The surface covered by this nanobody lay mainly on the C-terminal part of an XRE family transcriptional regulator from Clostridia, taking in a helix, the loop that follows it and the nearby N-terminus. All structures and outcomes described here are predictions from a model, and none has been checked by experiment.

Target sequence: MEVYKVIGCEMKNKGVTQTWVVNEANALDKSLNLTNNKLSAILSGKRKIAGEEFIALCRVLGLETHNFISKEKNASKAS

Starting nanobody: QVQLQESGGGLVQAGGSLRLSCAVSGSIDIIVIMDWYRQAPGKQRELVASLFLNTITDYADSVKGRFTITRDNAKNTVYLQMNSLKPEDTAVYYCHALILYVGDNTYFEHYWGQGTQVTVSS

Folding the sequences together gives this model.
């Protein structure tokens, strides 16, 4: 499975535009500097999604925030 | 260091069922994707089933309705339930994980298991 395909599908399911997603992602992370062109290239698989872009897009789209919260706290006590 | 260990492969008659397991151990952060791939002799490796962040699943057309991917978060283990097996399902099955590491640098890493043989006899 490709990460960009899941992001694209979730945008379609929520009925949101690329412009809206770009604006919301940049509001969450001012240093992200996402653009419509960059997002379009990500969604077509022509540009690799960066880790910080992935986190911002997941937060905008409401994807699995519980996993990110748990891991960000370094609360894991794996054996 | 991350290790993926597949198990549950074997020989089964056509129409039978098997359940594959893939246990993930080591320095794990966020498991973004857990996949199953397969490769038959002389064939290209193909995606069989995917699980994104424990919620979104996808399947190859050839296995839809017969195979189910699930995950046990407490054990960091993903399963592939294979029902109504056919001889063309014969292959080595590989577990794959995409893990996101969050810190000073935030980056993805890919990990693969060694594979488990599934053989479906007619």
């Amino acid at each position: 499975m490709e990460v960009y395909k899941v992001i694209g599908c979730e945008m379609k399911n929520k009925g949101v535009t690329q412009t809206w997603v770009v604006n919301e992602a940049n509001a969450l992370d001012k240093s992200l500097n996402l653009t419509n062109n960059k997002l379009s290239a990500i969604l077509s698989g022509k540009r690799k999604i960066a880790g910080e872009e992935f986190i911002a897009l997941c937060r905008v789209l409401g994807l699995e925030t519980h996993n990110f919260i748990s891991k960000e706290k370094n609360a894991s006590k794996a054996s | 260091q991350v290790q993926l260990q597949e198990s549950g492969g074997g020989l089964v008659q056509a129409g039978g069922s098997l359940r594959l397991s893939c246990a993930v151990s080591g320095s794990i952060d966020i498991i973004v994707i857990m996949d199953w791939y397969r490769q038959a002799p002389g064939k290209q490796r193909e995606l069989v089933a995917s699980l994104f962040l424990n919620t979104i699943t996808d399947y190859a057309d050839s296995v839809k309705g017969r195979f189910t991917i699930t995950r046990d978060n407490a054990k960091n283990t993903v399963y592939l339930q294979m029902n109504s097996l056919k001889p063309e399902d014969t292959a080595v099955y590989y577990c794959h994980a995409l893990i996101l590491y969050v810190g000073d640098n935030t980056y993805f890493e890919h990990y693969w298991g060694q594979g488990t043989q599934v053989t479906v006899s007619s």

Numbering runs sequentially along each chain, with no antibody scheme applied. At the start, binder I33, D35, S50 and F52 gathered around target M1. Binder V32, F52, L100 and F108 surrounded target F54, while binder I30 met target F68. Each trial edited the best design so far, called the parent.

The first trial, L100G, gave a large predicted loss. In the parent, this CDR3 leucine lay against target F54 and I55; with glycine, the model could not place the binder reliably. Removing the side chain probably left a gap over these hydrophobic residues, and may also have loosened the loop.

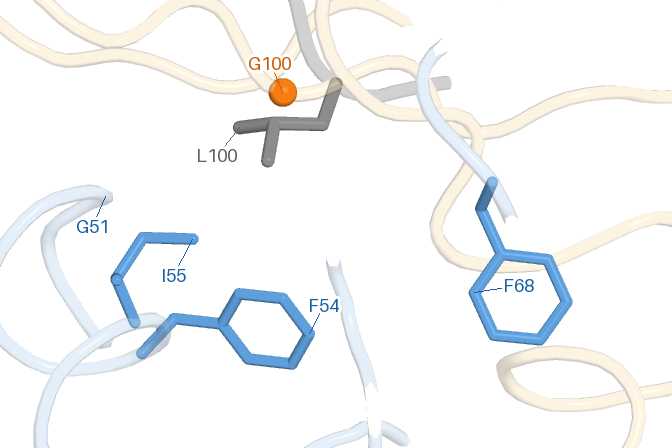
L100G beside target G51, F54, I55 and F68, with the old side chain in gray, the new residue in orange and the target in blue. Throughout, dashed lines are the polar contacts of just the one model drawn; the text follows the consensus of the predictions, so the two can differ.

Trial 2 paired N54D with T106Y for a predicted gain, and the variant became the parent. Binder position 54 had no consistent contact as either residue. In CDR3, T106 had touched target G51 and E52 and hydrogen-bonded to E52; tyrosine gave up that bond but extended the contact to I55. Binder F52 also reached target V3, although binder D35 and S50 lost their hydrogen bonds to the target M1 backbone. Broader coverage by the ring is a plausible explanation, but the edits were not tested separately.

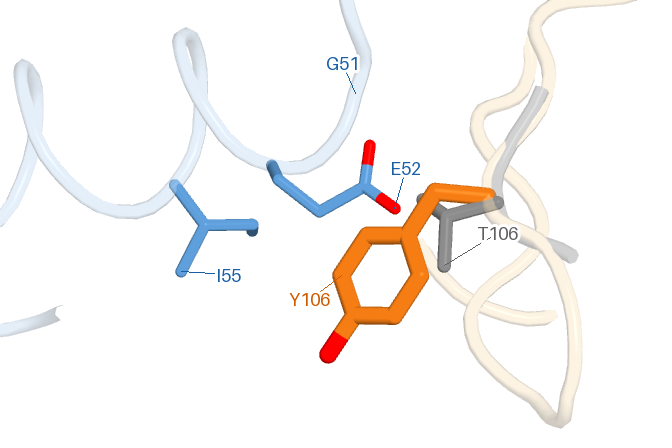
T106Y with target G51, E52 and I55.

For D54S with Y106E in trial 3, the predicted effect was strongly negative. Serine, like the aspartate before it, made no lasting contact. E106 stayed by target G51 and E52 but no longer reached I55, and it brought a negative charge close to that of E52. Repulsion and reduced hydrophobic coverage seem likelier causes than the serine.

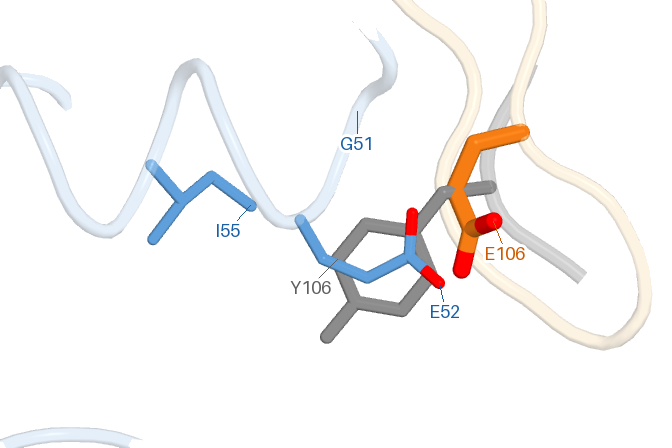
Y106E near target G51, E52 and I55.

Trial 4, I30E in CDR1, brought a large predicted loss. The isoleucine had rested against target T65. Glutamate kept that contact, added target F68 and hydrogen-bonded to the backbone of target H66 and N67, but the binder moved, and its I31 and R71 came away from F68. The new bonds may not have repaid the cost of taking a carboxylate out of water.

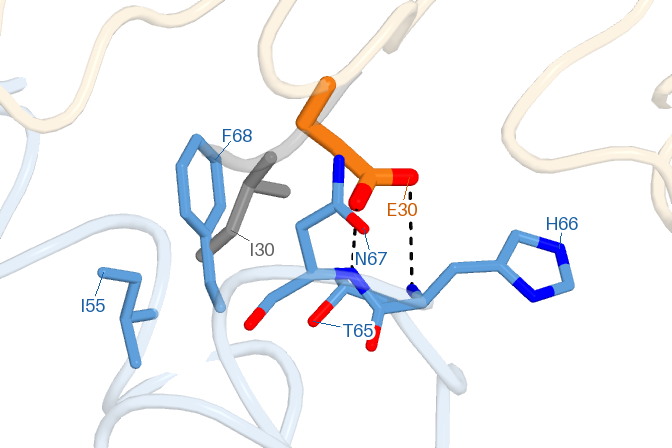
I30E among target I55, T65, H66, N67 and F68.

S27T and I28S together produced a predicted loss in trial 5. Neither residue at binder position 27 engaged the target consistently, and position 28 traded a glancing contact with target I69 for one with S70. Further away, binder I31 lost target F68 and binder F52 lost target V3, so the change in CDR1 may have disturbed neighbouring packing.

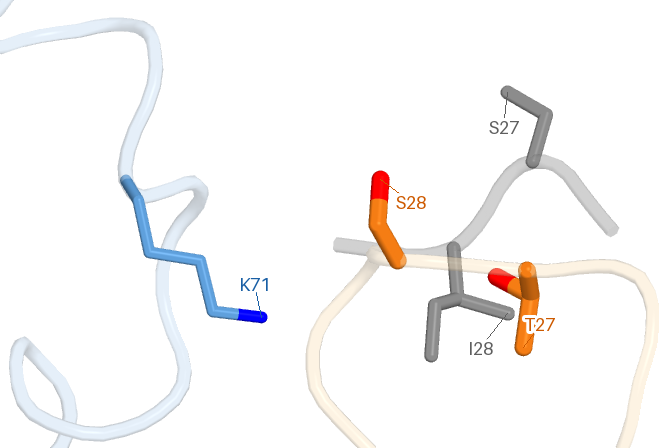
S27T and I28S, shown with target K71.

Trial 6 combined D29G with F108D, and the predicted loss was large. D29 had only grazed target F68 and I69, whereas G29 formed a main-chain hydrogen bond with target S70. In CDR3, F108 had covered target I49, G51 and F54; aspartate left that patch and merely brushed target K48, and the binder repositioned. Replacing an aromatic ring with a charge at a nonpolar site probably did much of the damage, though the glycine may have contributed.

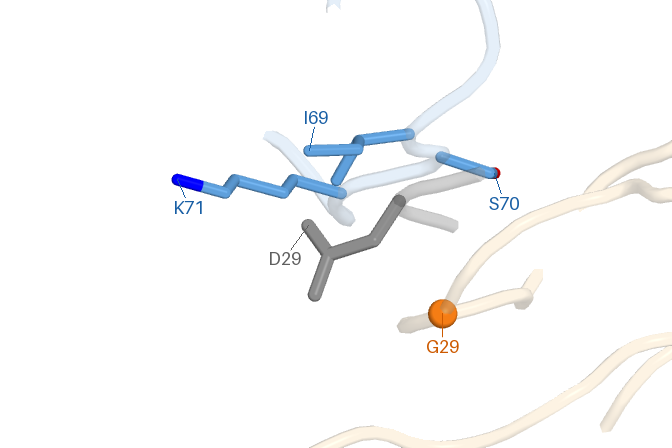
D29G alongside target I69, S70 and K71.

In trial 7, the predicted effect of Y101E was negative. Neither tyrosine nor glutamate held a stable contact with the target from this CDR3 position, so the contacts do not explain the result.

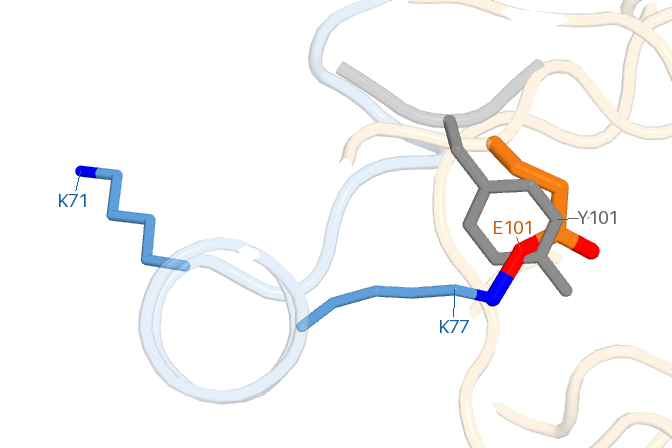
Y101E, with target K71 and K77.

I33P with D35Y, in trial 8, led to a large predicted loss. Binder I33 had lain against target M1, with D35 just touching it, and the variant had no dependable binding mode. Proline removes a backbone hydrogen-bond donor and may have distorted the strand at the end of CDR1. The tyrosine's share cannot be separated out.

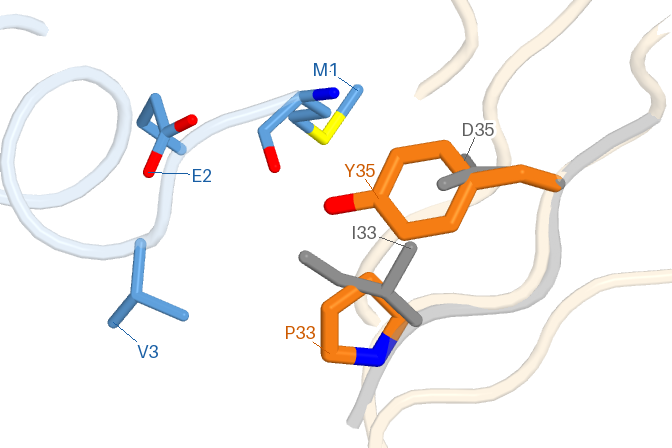
I33P and D35Y near target M1, E2 and V3, with the variant superimposed on the parent's pose.

Trial 9 made the single edit D29F, a predicted gain that was carried forward. Where aspartate had skimmed target F68 and I69, phenylalanine settled against F68 and formed a backbone-to-backbone hydrogen bond with it. Binder S27 made a similar bond with target S70, and framework N73 of the binder hydrogen-bonded to target H66. Binder I31 and R71 relinquished F68. The ring appears to have suited this hydrophobic stretch better than the acid, helping CDR1 line up along the target's main chain.

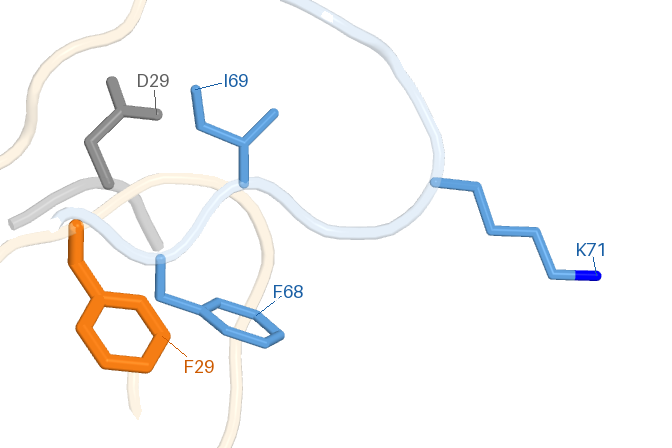
D29F beside target F68, I69 and K71.

A large predicted gain followed D35W and V102W in trial 10, and both edits joined the parent. W35 made only a light contact with target M1, where D35 had by then had no regular contact. In CDR3, V102 had scarcely reached target I55, but tryptophan spread over target N67, F68 and I69 and hydrogen-bonded to the F68 backbone. An indole offers both a broad nonpolar face and an NH donor, a good match for a loop presenting hydrophobic side chains and backbone carbonyls. The contacts point to W102 as the main contributor, without proving it.

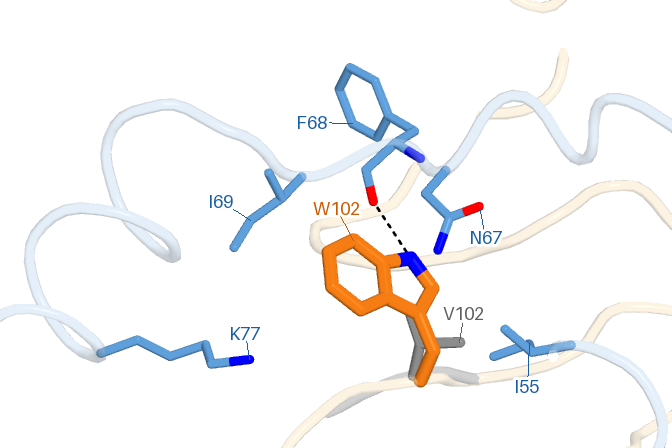
V102W with target I55, N67, F68, I69 and K77.

Trial 11 tried S27I with I28L, at a large predicted loss. In this parent, binder S27 was bonded through its backbone to target S70 and touched target K73, while binder I28 sat against target I69 and K73. The variant could not be docked with confidence. Either edit might have upset the close fit between CDR1 and the target's main chain.

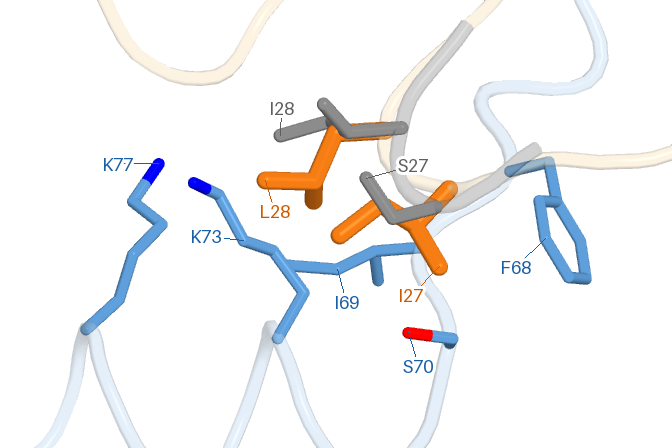
S27I and I28L by target F68, I69, S70, K73 and K77, with the variant overlaid on the parent's pose.

The predicted effect of V32I with S50R, trial 12, was strongly negative. Binder V32 had contacted target F54, and binder S50 had contacted target M1; after the edits, no reliable complex emerged. Both replacements are larger, so crowding is plausible, and arginine would also put a positive charge near the target's N-terminus.

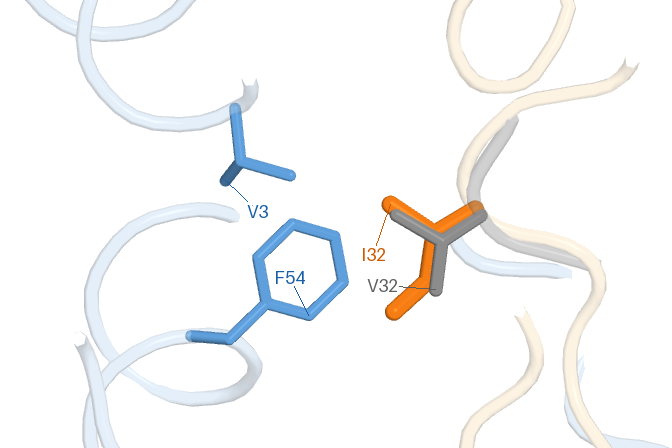
V32I near target V3 and F54, with the variant placed on the parent's pose.

Trial 13 coupled S50R to D54E and also gave a large predicted loss. Binder D54 had by now come to touch and hydrogen-bond to target H66, and the longer glutamate might have spoiled that geometry. With the binder's placement again uncertain, no new contacts could be read. The shared arginine casts suspicion on S50R beside target M1, although it was never tried alone.

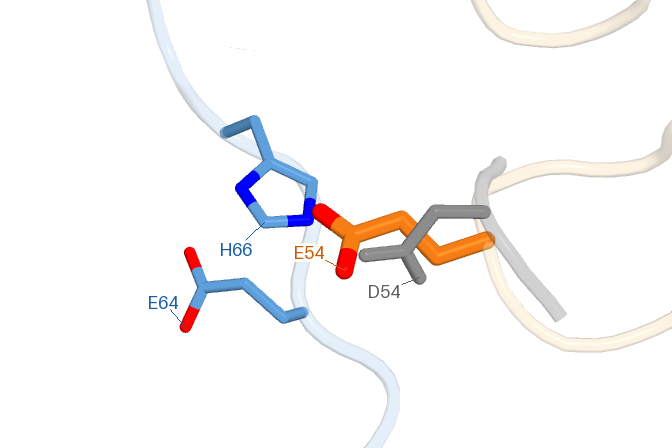
D54E beside target E64 and H66, with the variant superimposed on the parent's pose.

With I28L and F52L in trial 14, the predicted loss was large. Binder F52 had bridged target M1, V3, V6 and F54, but in the displaced complex L52 only brushed target L63, E64 and T65. Binder L28 let go of target I69 and K73, and the CDR1 backbone bonds to target F68 and S70 disappeared. Leucine may be too small to stand in for the ring, but both sites changed at once.

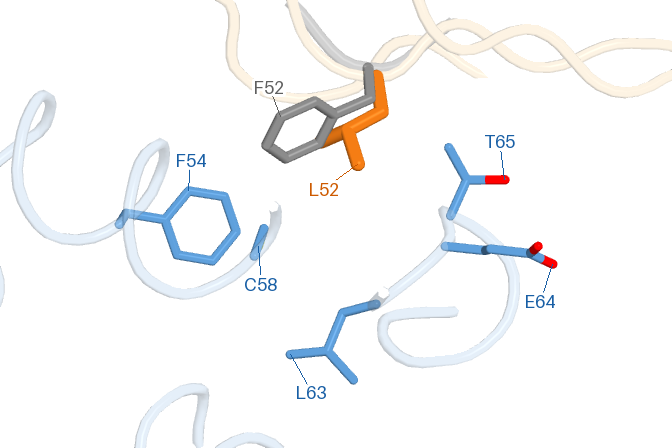
F52L with target F54, C58, L63, E64 and T65, with the parent binder laid onto the variant's pose.

Trial 15, I30Q with L98E, had a strongly negative predicted effect. Binder I30 had been nestled against target I55, T65 and N67, and binder L98 had lightly touched target V3. The model found no convincing arrangement for the variant. Both edits put polar groups near nonpolar surface, and the result agrees with I30E in suggesting that position 30 prefers a hydrophobic side chain.

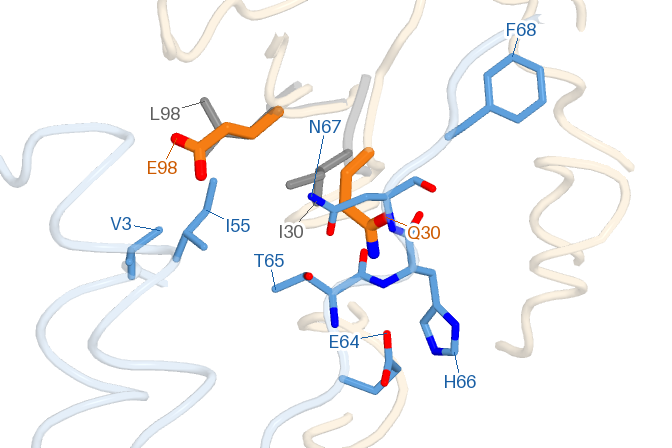
I30Q and L98E with target V3, I55 and E64 through F68, with the variant overlaid on the parent's pose.

Trial 16 tested I28L alone and returned a large predicted loss. The contacts with target I69 and K73 vanished, the binder shifted, and binder S27 and F29 lost their backbone bonds to the target. Binder D54 also ended up near the like charge of target E64. Leucine matches isoleucine in size, so shape probably mattered: branching next to the backbone may help hold CDR1 extended. This edit could by itself account for the losses in trials 11 and 14, leaving the effects of S27I and F52L unresolved.

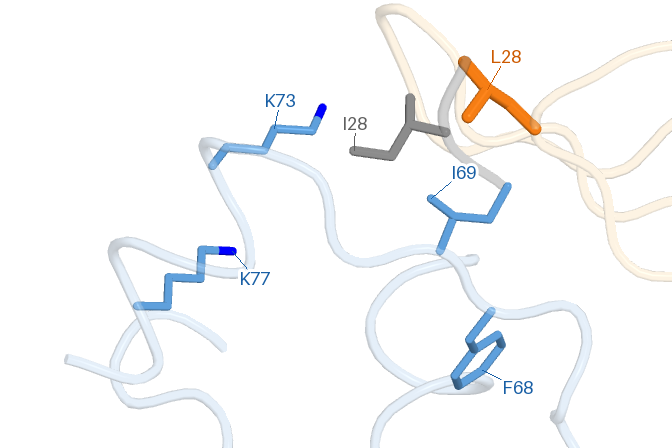
I28L near target F68, I69, K73 and K77.

L100Y and Y101H gave a large predicted loss in trial 17. Binder L100 had touched target G51, F54 and I55; tyrosine kept G51 and I55 but missed F54. H101 lacked the faint contact that Y101 had made with target K73, and CDR1 again lost its backbone bonds to the target. Taken with L100G, this suggests that position 100 needs a side chain of about leucine's size, although histidine may share the blame.

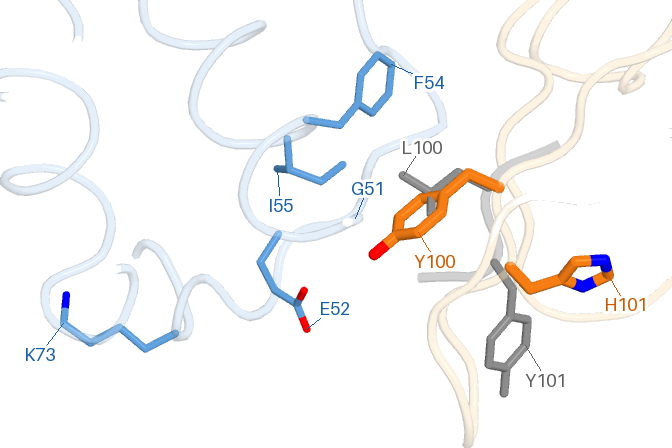
L100Y and Y101H with target G51, E52, F54, I55 and K73.

In trial 18, I33L with W102V had a negative predicted effect. Binder L33 kept the contact with target M1 and added V3, though binder F52 lost M1. Returning to valine at position 102 removed the contacts with target N67, F68 and I69, along with the hydrogen bond. That supports a role for the tryptophan, with the caveat that I33L came with it.

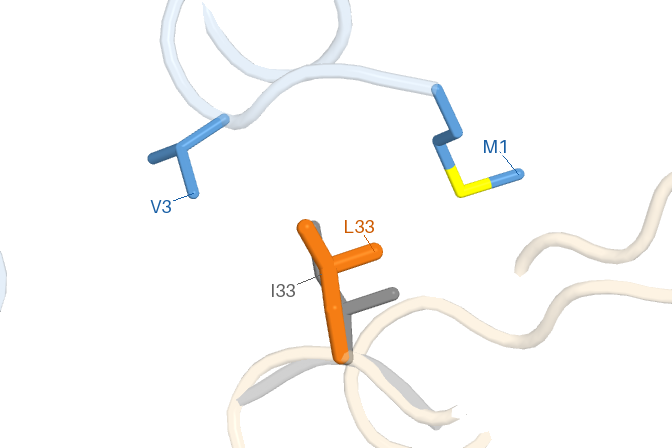
I33L beside target M1 and V3.

The best design overall came from trial 10 and carried D29F, D35W, N54D, V102W and T106Y. It represented a large predicted gain over the start, with a confidently modelled interface.

Final nanobody: QVQLQESGGGLVQAGGSLRLSCAVSGSIFIIVIMWWYRQAPGKQRELVASLFLDTITDYADSVKGRFTITRDNAKNTVYLQMNSLKPEDTAVYYCHALILYWGDNYYFEHYWGQGTQVTVSS

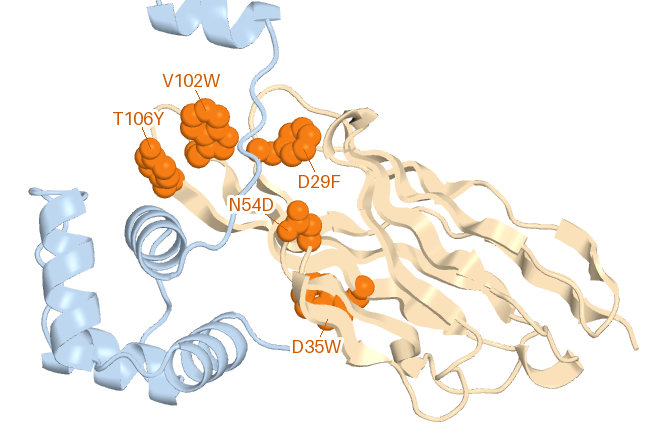
The whole final complex, with the target in pale blue, the binder in pale orange and the side chains that differ from the start as orange spheres.

For this target, the predictions favor hydrophobic coverage of the helix, combined with backbone hydrogen bonds along the following loop. Over target G51, F54 and I55, they favor leucine at binder position 100, flanked by aromatic rings at 106 and 108. Binder V32 and F52 complete the cover of F54, with F52 also reaching toward the target's N-terminus. Along target N67 to S70, they favor phenylalanine at 29, tryptophan at 102 and isoleucine at both 28 and 30, with binder S27 and F29 bonded to the target's main chain. Binder D54 and N73 supply polar contacts to target H66 at the edge.

The predictions argue against leucine at binder position 28, glycine at 100 and glutamate at 30 or 101. Less certainly, because they came in pairs, they also disfavor acids at 106 near target E52 or at 108, arginine at 50, proline at 33 and tyrosine at 100. Added hydrogen bonds did not guarantee a predicted gain; the designs that fared best placed larger nonpolar side chains on the target while preserving the packing at the centre of the interface.